An isoleucine on a strand of the target, a DUF2513 domain-containing protein from Bacillota, lies at the centre of the site, where the starting design surrounds it with phenylalanines. That design is a 69-residue minibinder. All structures and binding effects described here are computed, and none has been measured.

Target sequence: MKLNQDCVRDALLAIEDIGTINNRLSLSDLLNTDFCKKYDINNLGYTVSKLLEAGFINASTINSLGGKGFIIRSITWDGHQFLDNIRDKDIWDKTKSIISKVSSVSLPILSDVAKNVLLQKLGLD

Starting design: GRHIFEFEFDDDDLDPDDFKLFAKEFMSLGEIDEDEFIEEIEEARREYSRFSRSQRIFLILLAYFYRSQ

Co-folded model of the target and the binder:
């Protein structure tokens, strides 16, 4: 399954928006947000699994033959840094434009590109 | 092959509400035939000794939520 970059950003925005001291968010909770209701559960689940693997969120998981379930606890330090870099629409659109020149990009590479776009905009090369 | 009720948890510190959430989400996928569910639970019961504490708690909750539907 190919990573959907907009789903990555929308999932983090949803977690930030509905995250509370309760620290128990499921995929169903995300799907009920305006950010994520447009995605199917399989694509959202794939996105969440990659955010966890990249260290951008904390979550507990259950694995079975039927699939993977999640309890999302929080956004990590690295996840917050990444989200803040891509929150600005102009930076996000430019980041997507750059990575669209290749067939697929991992989350670490997406994060590096977004950071570089932000640094270039700030003149800090 | 692996039994559909052979669950693997990555967190050893799950509390009862965590298990309830996992069970609720699993049951919301929700198209397991009644005879198939009962058969799978009975087979899991026969192999119960090989399951971890978390797996045993989860199986009990699945049976509970199934009967509550």
């Amino acid at each position: 399954m190919k990573l959907n970059q907009d789903c990555v950003r929308d999932a983090l925005l949803a977690i930030e928006d509905i995250g509370t001291i309760n620290n128990r968010l499921s995929l169903s909770d995300l799907l009920n947000t305006d950010f994520c209701k447009k995605y199917d559960i399989n694509n959202l689940g794939y996105t969440v699994s990659k955010l966890l693997e990249a260290g951008f969120i904390n979550a507990s998981t259950i694995n079975s033959l039927g699939g993977k379930g999640f309890i999302i606890r929080s956004i990590t330090w690295d996840g917050h840094q990444f989200l803040d870099n891509i929150r600005d629409k102009d930076i996000w659109d430019k980041t997507k434009s750059i990575i669209s020149k290749v067939s697929s990009v991992s989350l670490p590479i997406l994060s590096d590109v977004a950071k570089n776009v932000l640094l270039q905009k700030l003149g800090l090369d | 092959g692996r039994h559909i009720f052979e669950f693997e948890f990555d967190d050893d510190d799950l509390d009862p509400d965590d298990f309830k959430l996992f069970a609720k989400e699993f049951m919301s996928l929700g198209e397991i035939d009644e005879d198939e569910f009962i058969e799978e639970i009975e087979e899991a019961r026969r192999e119960y000794s090989r399951f971890s504490r978390s797996q045993r708690i989860f199986l009990i909750l699945l049976a509970y939520f199934y009967r509550s539907q």

The isoleucine is target I62, and it meets binder F7, F9, F22 and F58. Binder E8 and D10 form backbone hydrogen bonds with the same strand, while binder D11, D15 and D18 form salt bridges with target R24, R73 or both. Each candidate is compared with the parent, the best design up to that point. Changes are always made in the binder.

## Candidate 1: position 21

The change is L to S at position 21, in helix 1, where the leucine rests against target R24, S26 and I71. Computed binding goes down sharply, and the candidate cannot be placed reliably on the target. Serine is probably too small and polar to cover I71 and the aliphatic part of R24.

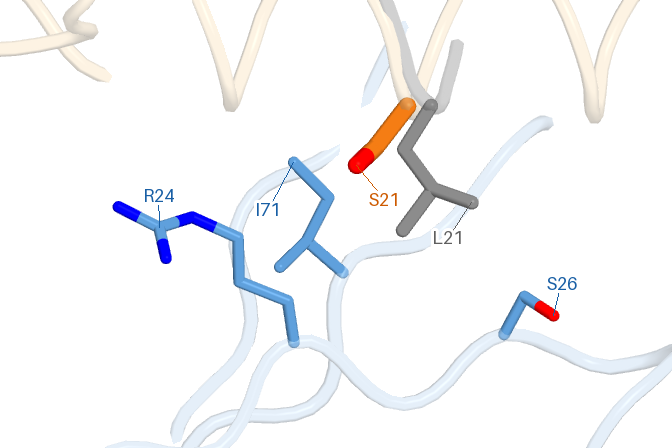
L to S at position 21 near target R24, S26 and I71, with the old side chain in gray, the new one in orange and target residues in blue. Dashes in these pictures mark polar contacts in a single prediction; the text follows the consensus of the predictions, so the two can differ.

## Candidate 2: position 25

Binder E25, in helix 1, hydrogen-bonds to target S26 and S28. Changing E to L at position 25 brings a large predicted loss. No dependable binding geometry emerges. A leucine side chain cannot accept hydrogen bonds from the serine hydroxyls, which is the likely cause.

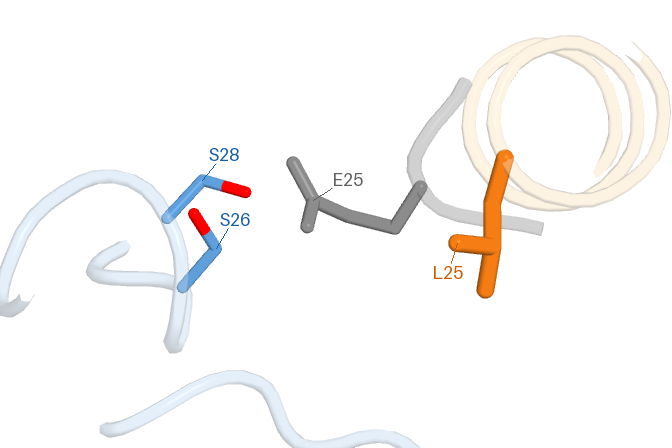
E to L at position 25, overlaid on the parent's pose, with target S26 and S28.

## Candidate 3: position 9

This candidate changes F to I at position 9, a loop residue that lies against target I62. It underperforms in silico, and its placement is uncertain. Isoleucine is also hydrophobic, so the result suggests that the reach or flat face of the phenyl ring matters here.

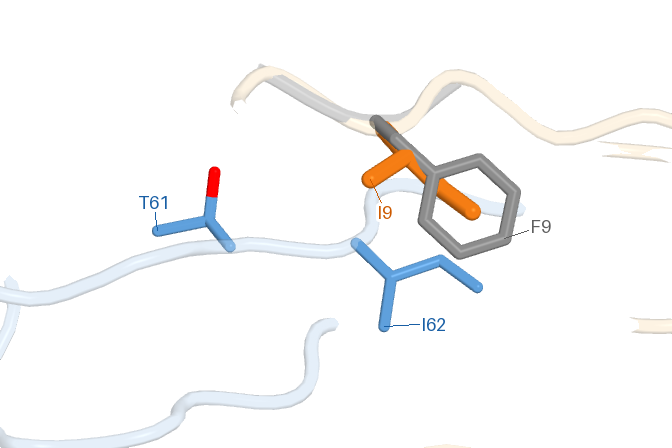
F to I at position 9 beside target T61 and I62.

## Candidate 4: position 31

Binder E31 sits in a loop and has no lasting contact with the target. The change of E to W at position 31 is predicted to boost binding. The tryptophan lies across target G66, G67 and K68, and binder E25 gains hydrogen bonds to the backbone of target L27 and S28. Glycines leave the backbone exposed, which probably offers a good surface for a broad ring. This candidate becomes the parent.

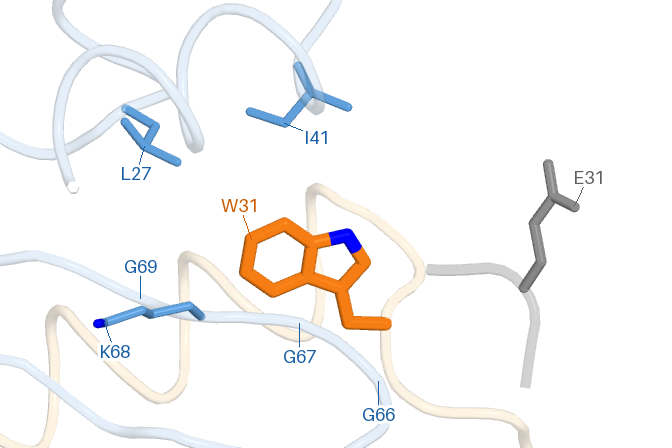
E to W at position 31, with the old binder overlaid on the new pose, near target L27, I41 and G66 to G69.

## Candidate 5: position 15

The change is D to R at position 15, where the loop aspartate forms a salt bridge with target R24. Computed binding goes down. The new arginine finds no stable partner, and reversing the charge probably turns attraction to R24 into repulsion.

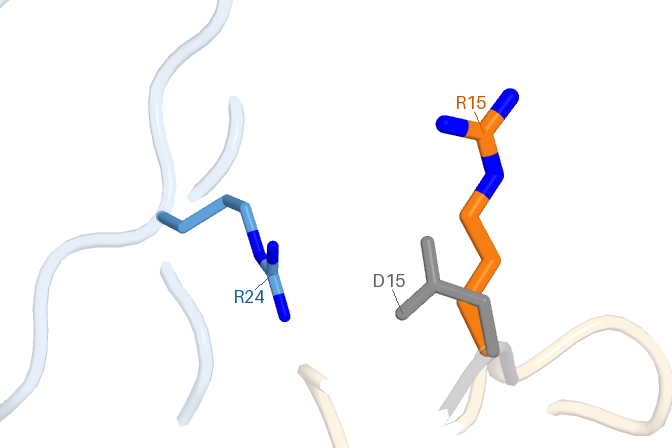
D to R at position 15 next to target R24.

## Candidate 6: positions 1 and 29

Two changes come together: G to Q at position 1 and L to F at position 29. The terminal glycine has no persistent target contact, while the leucine, in helix 1, meets target I41. The pair yields a predicted gain.

Binder Q1 stays out of the interface, whereas F29 spans target S28, L31 and I41. Binder W31 now reaches I41 too, and binder H3 loses its packing against target L65. Fuller coverage of the hydrophobic helical patch is a plausible explanation, although neither change is tested alone. Both are carried forward.

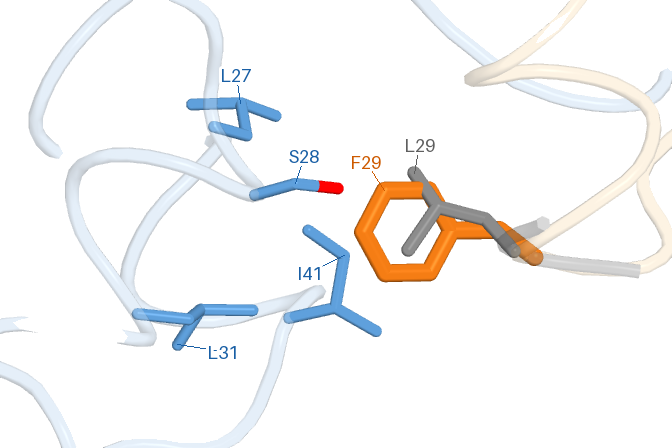
L to F at position 29 among target L27, S28, L31 and I41.

## Candidate 7: positions 9 and 18

This candidate combines F to W at position 9 with D to Y at position 18. Binder F9 contacts target I62, and D18, in helix 1, forms salt bridges with target R24 and R73 while touching I71. Computed binding falls steeply, and the model gives no trustworthy pose. Tyrosine removes the charge that pairs with the arginines, and tryptophan may crowd I62, but the two effects cannot be separated.

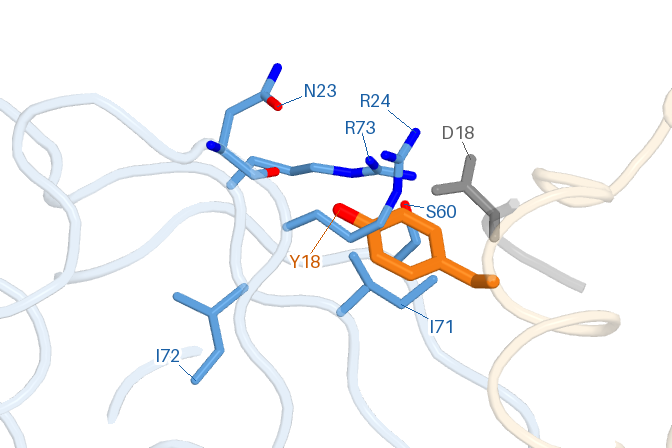
D to Y at position 18, overlaid on the parent's pose, with target R24, S60, I71 and R73 among the residues drawn.

## Candidate 8: position 58

Binder F58 reaches target I62 from helix 3. Changing F to L at position 58 is predicted to diminish binding greatly. The leucine only grazes I62, and binder E25 loses its hydrogen bond to the backbone of target L27. The smaller side chain probably leaves a gap around I62 and may also loosen the binder's own core.

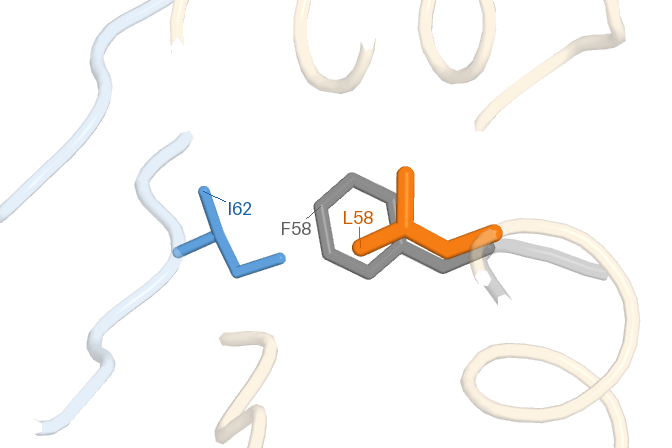
F to L at position 58 beside target I62.

## Candidate 9: position 6

The change is E to N at position 6, a loop residue in marginal contact with target N63, S64 and L65. Computed binding is essentially unchanged. Asparagine skims the same residues, suggesting that the negative charge contributes little at this edge. The parent is retained.

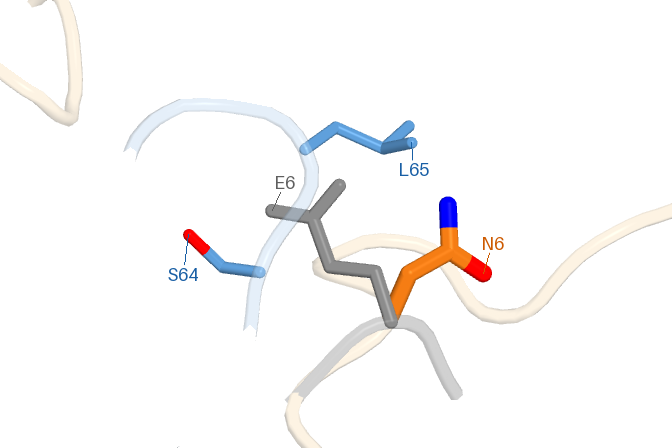
E to N at position 6 near target S64 and L65.

## Candidate 10: positions 6 and 9

Here E to F at position 6 accompanies F to S at position 9. The glutamate brushes target N63 to L65, and the original phenylalanine sits against target I62. The result is a predicted loss.

Binder F6 makes only faint contact with N63 and S64. Binder S9 still touches I62 and adds a hydrogen bond to the backbone of target T61. That bond may be a poor trade for the ring, in line with candidate 3, though position 6 could also contribute.

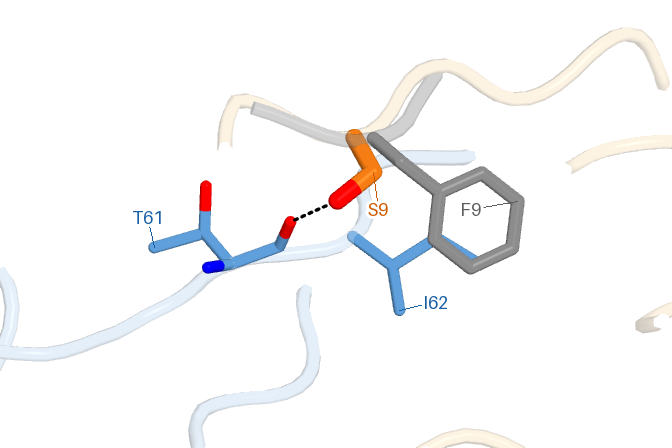
F to S at position 9 beside target T61 and I62.

## Candidate 11: position 31

In the parent, binder W31 covers target I41, G66, G67 and K68. With W to L at position 31, the candidate underperforms in silico. Leucine misses I41 and scarcely reaches the other residues. Binder E25 loses its bond to the target L27 backbone, although binder F22 gains contact with target S60. Together with candidate 4, this suggests that the patch rewards a wide aromatic surface more than hydrophobicity alone.

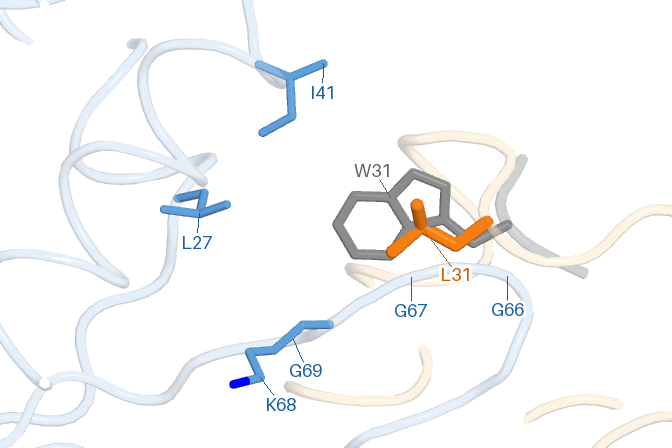
W to L at position 31 near target L27, I41 and G66 to G69.

## Candidate 12: positions 6 and 25

The changes are E to R at position 6 and E to A at position 25. Binder E6 lies at the fringe of the site, while E25 touches target S26 and hydrogen-bonds to the L27 and S28 backbone and the S28 side chain. A large predicted loss follows, with no reliable placement of the binder. Removal of the E25 hydrogen bonds is the likelier cause, given candidate 2, but an effect of the arginine is not excluded.

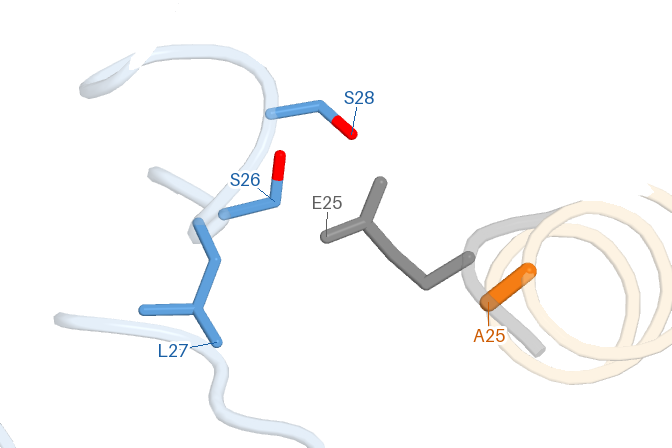
E to A at position 25, overlaid on the parent's pose, with target S26, L27 and S28.

## Candidate 13: position 28

This candidate changes S to K at position 28, in helix 1, where the serine makes no consistent target contact. Computed binding goes up substantially. The lysine lies against target S28, and binder W31 extends its contact to target G69. The long side chain may span a gap that serine cannot, and its charge may help steady binder E25 one helical turn away. The modest new contacts do not fully explain the size of the gain. This candidate becomes the parent.

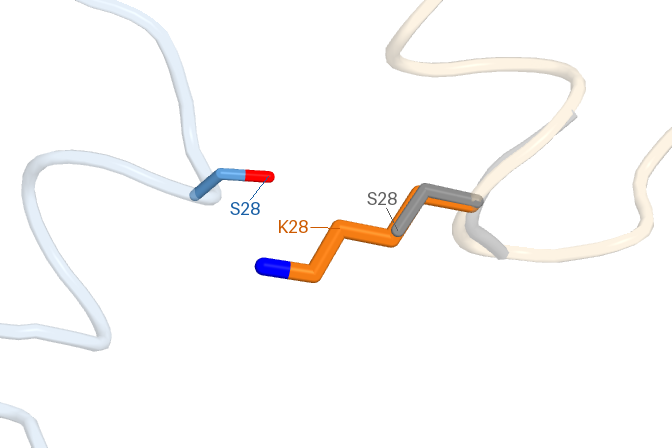
S to K at position 28 of the binder, beside target S28.

## Candidate 14: positions 8 and 17

The changes are E to T at position 8 and D to E at position 17. Binder E8 pairs with target N63 through the backbone, and D17, in helix 1, only brushes target R24. Together they are predicted to diminish binding.

Both new residues keep the old contacts. Elsewhere, binder W31 loses target G69, while binder F22 and E25 gain contact with target S60 and S28, respectively. These shifts do not clearly account for the loss.

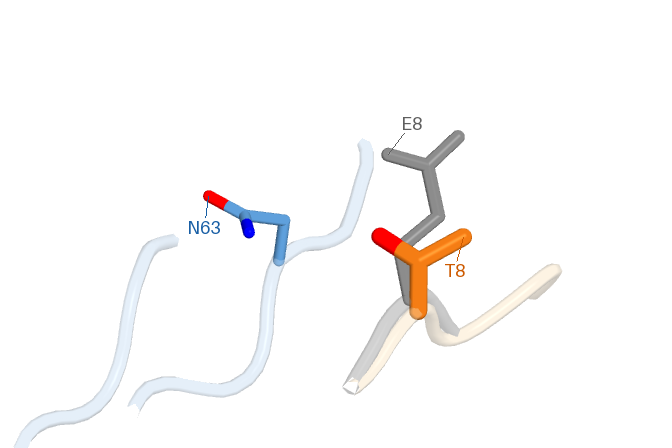
E to T at position 8 next to target N63.

## Candidate 15: positions 3 and 22

This candidate pairs H to F at position 3 with F to L at position 22. The loop histidine grazes target L65, whereas F22, in helix 1, nestles among target T61, I62, G69, F70 and I71. It underperforms in silico by a wide margin.

Binder F3 remains peripheral, and L22 keeps I62, G69 and I71 but loses T61 and F70. Binder W31 also loses G69, while E25 gains contact with target S28. Underfilling the space between the target strands is the probable cause, though the change at position 22 is not tested alone.

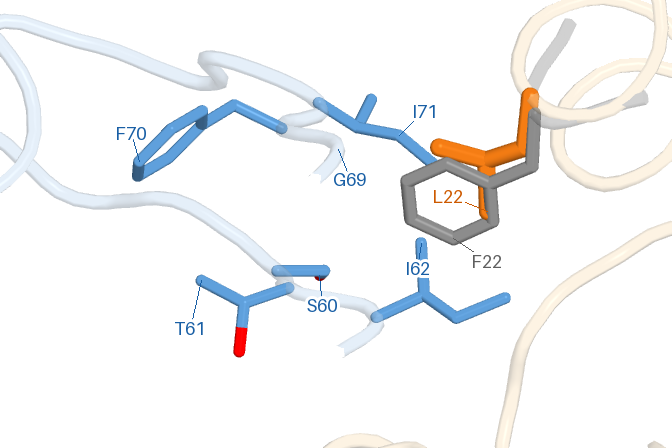
F to L at position 22 among target S60, T61, I62, G69, F70 and I71.

## Candidate 16: position 28

The change is K to Q at position 28, where the lysine rests against target S28. Computed binding goes down. Glutamine forms its own hydrogen bond to that serine, but binder E25 loses its bond to the same side chain and binder W31 loses target G69. Glutamine may compete with E25 where lysine supports it, so the new hydrogen bond need not be a net benefit.

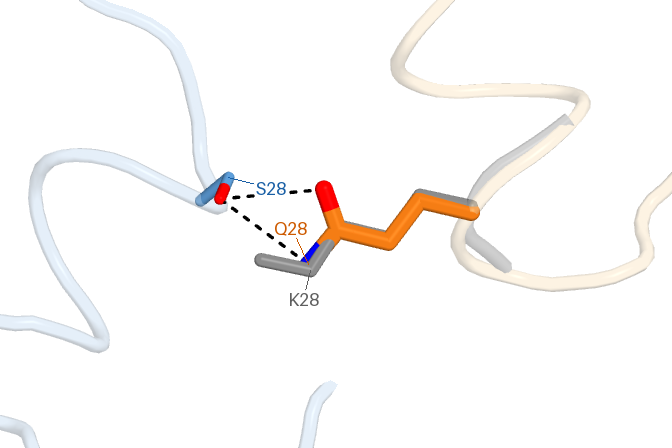
K to Q at position 28 of the binder, beside target S28.

## Candidate 17: positions 8 and 18

Here E to T at position 8 is combined with D to E at position 18. Binder E8 has a backbone hydrogen bond with target N63, and D18 bridges target R24 and R73 while touching I71. The predicted loss is large.

Binder T8 adds a hydrogen bond to N63, E18 keeps both salt bridges, and binder F22 gains target S60. However, binder L21 loses contact with target R24 and S26. The longer acid may shift R24 away from L21, but the threonine, also present in candidate 14, could share responsibility.

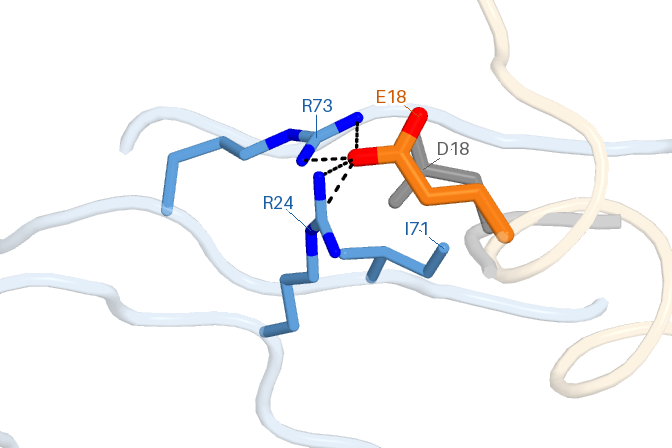
D to E at position 18 with target R24, I71 and R73.

## The final design

Candidate 13 is the best design overall. It carries G to Q at position 1, S to K at position 28, L to F at position 29 and E to W at position 31. It far outperforms the starting design in silico, and its interface is predicted with confidence.

Final sequence: QRHIFEFEFDDDDLDPDDFKLFAKEFMKFGWIDEDEFIEEIEEARREYSRFSRSQRIFLILLAYFYRSQ

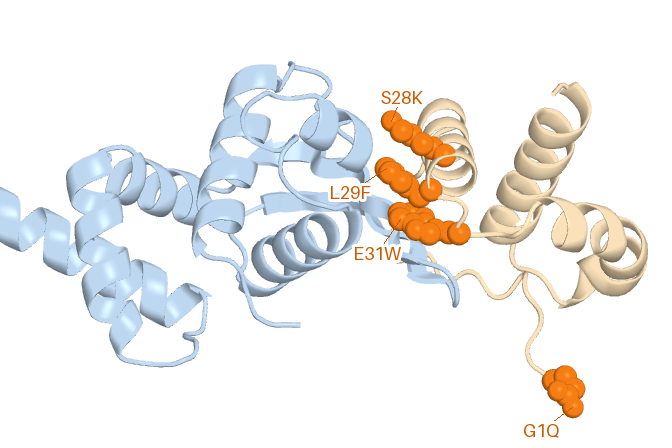
The final complex, with the target in pale blue, the binder in pale orange and side chains that differ from the start as orange spheres.

## What the predictions favor

The predictions favor phenylalanines around target I62, particularly at binder positions 9, 22 and 58, with leucine at position 21 covering target I71. Beside this core, binder E8 and D10 pair with the target strand through their backbones. Aspartates at positions 15 and 18 suit the target's arginines, and glutamate at position 25 supplies hydrogen bonds around target S28.

At the end of helix 1 and just beyond it, the favored residues are lysine at position 28 and tryptophan at position 31, which lies over the target's glycine-rich turn. Phenylalanine at position 29 fits the patch at target L31 and I41, although its evidence comes from a paired change. Position 6 tolerates asparagine.

The predictions argue against shrinking the interface aromatics or L21, placing a positive charge at position 15, and removing the acid at position 25. Even conservative changes at positions 8, 17 and 18 fare poorly in the pairs tested, and an added hydrogen bond is no assurance of better predicted binding when neighboring contacts are lost.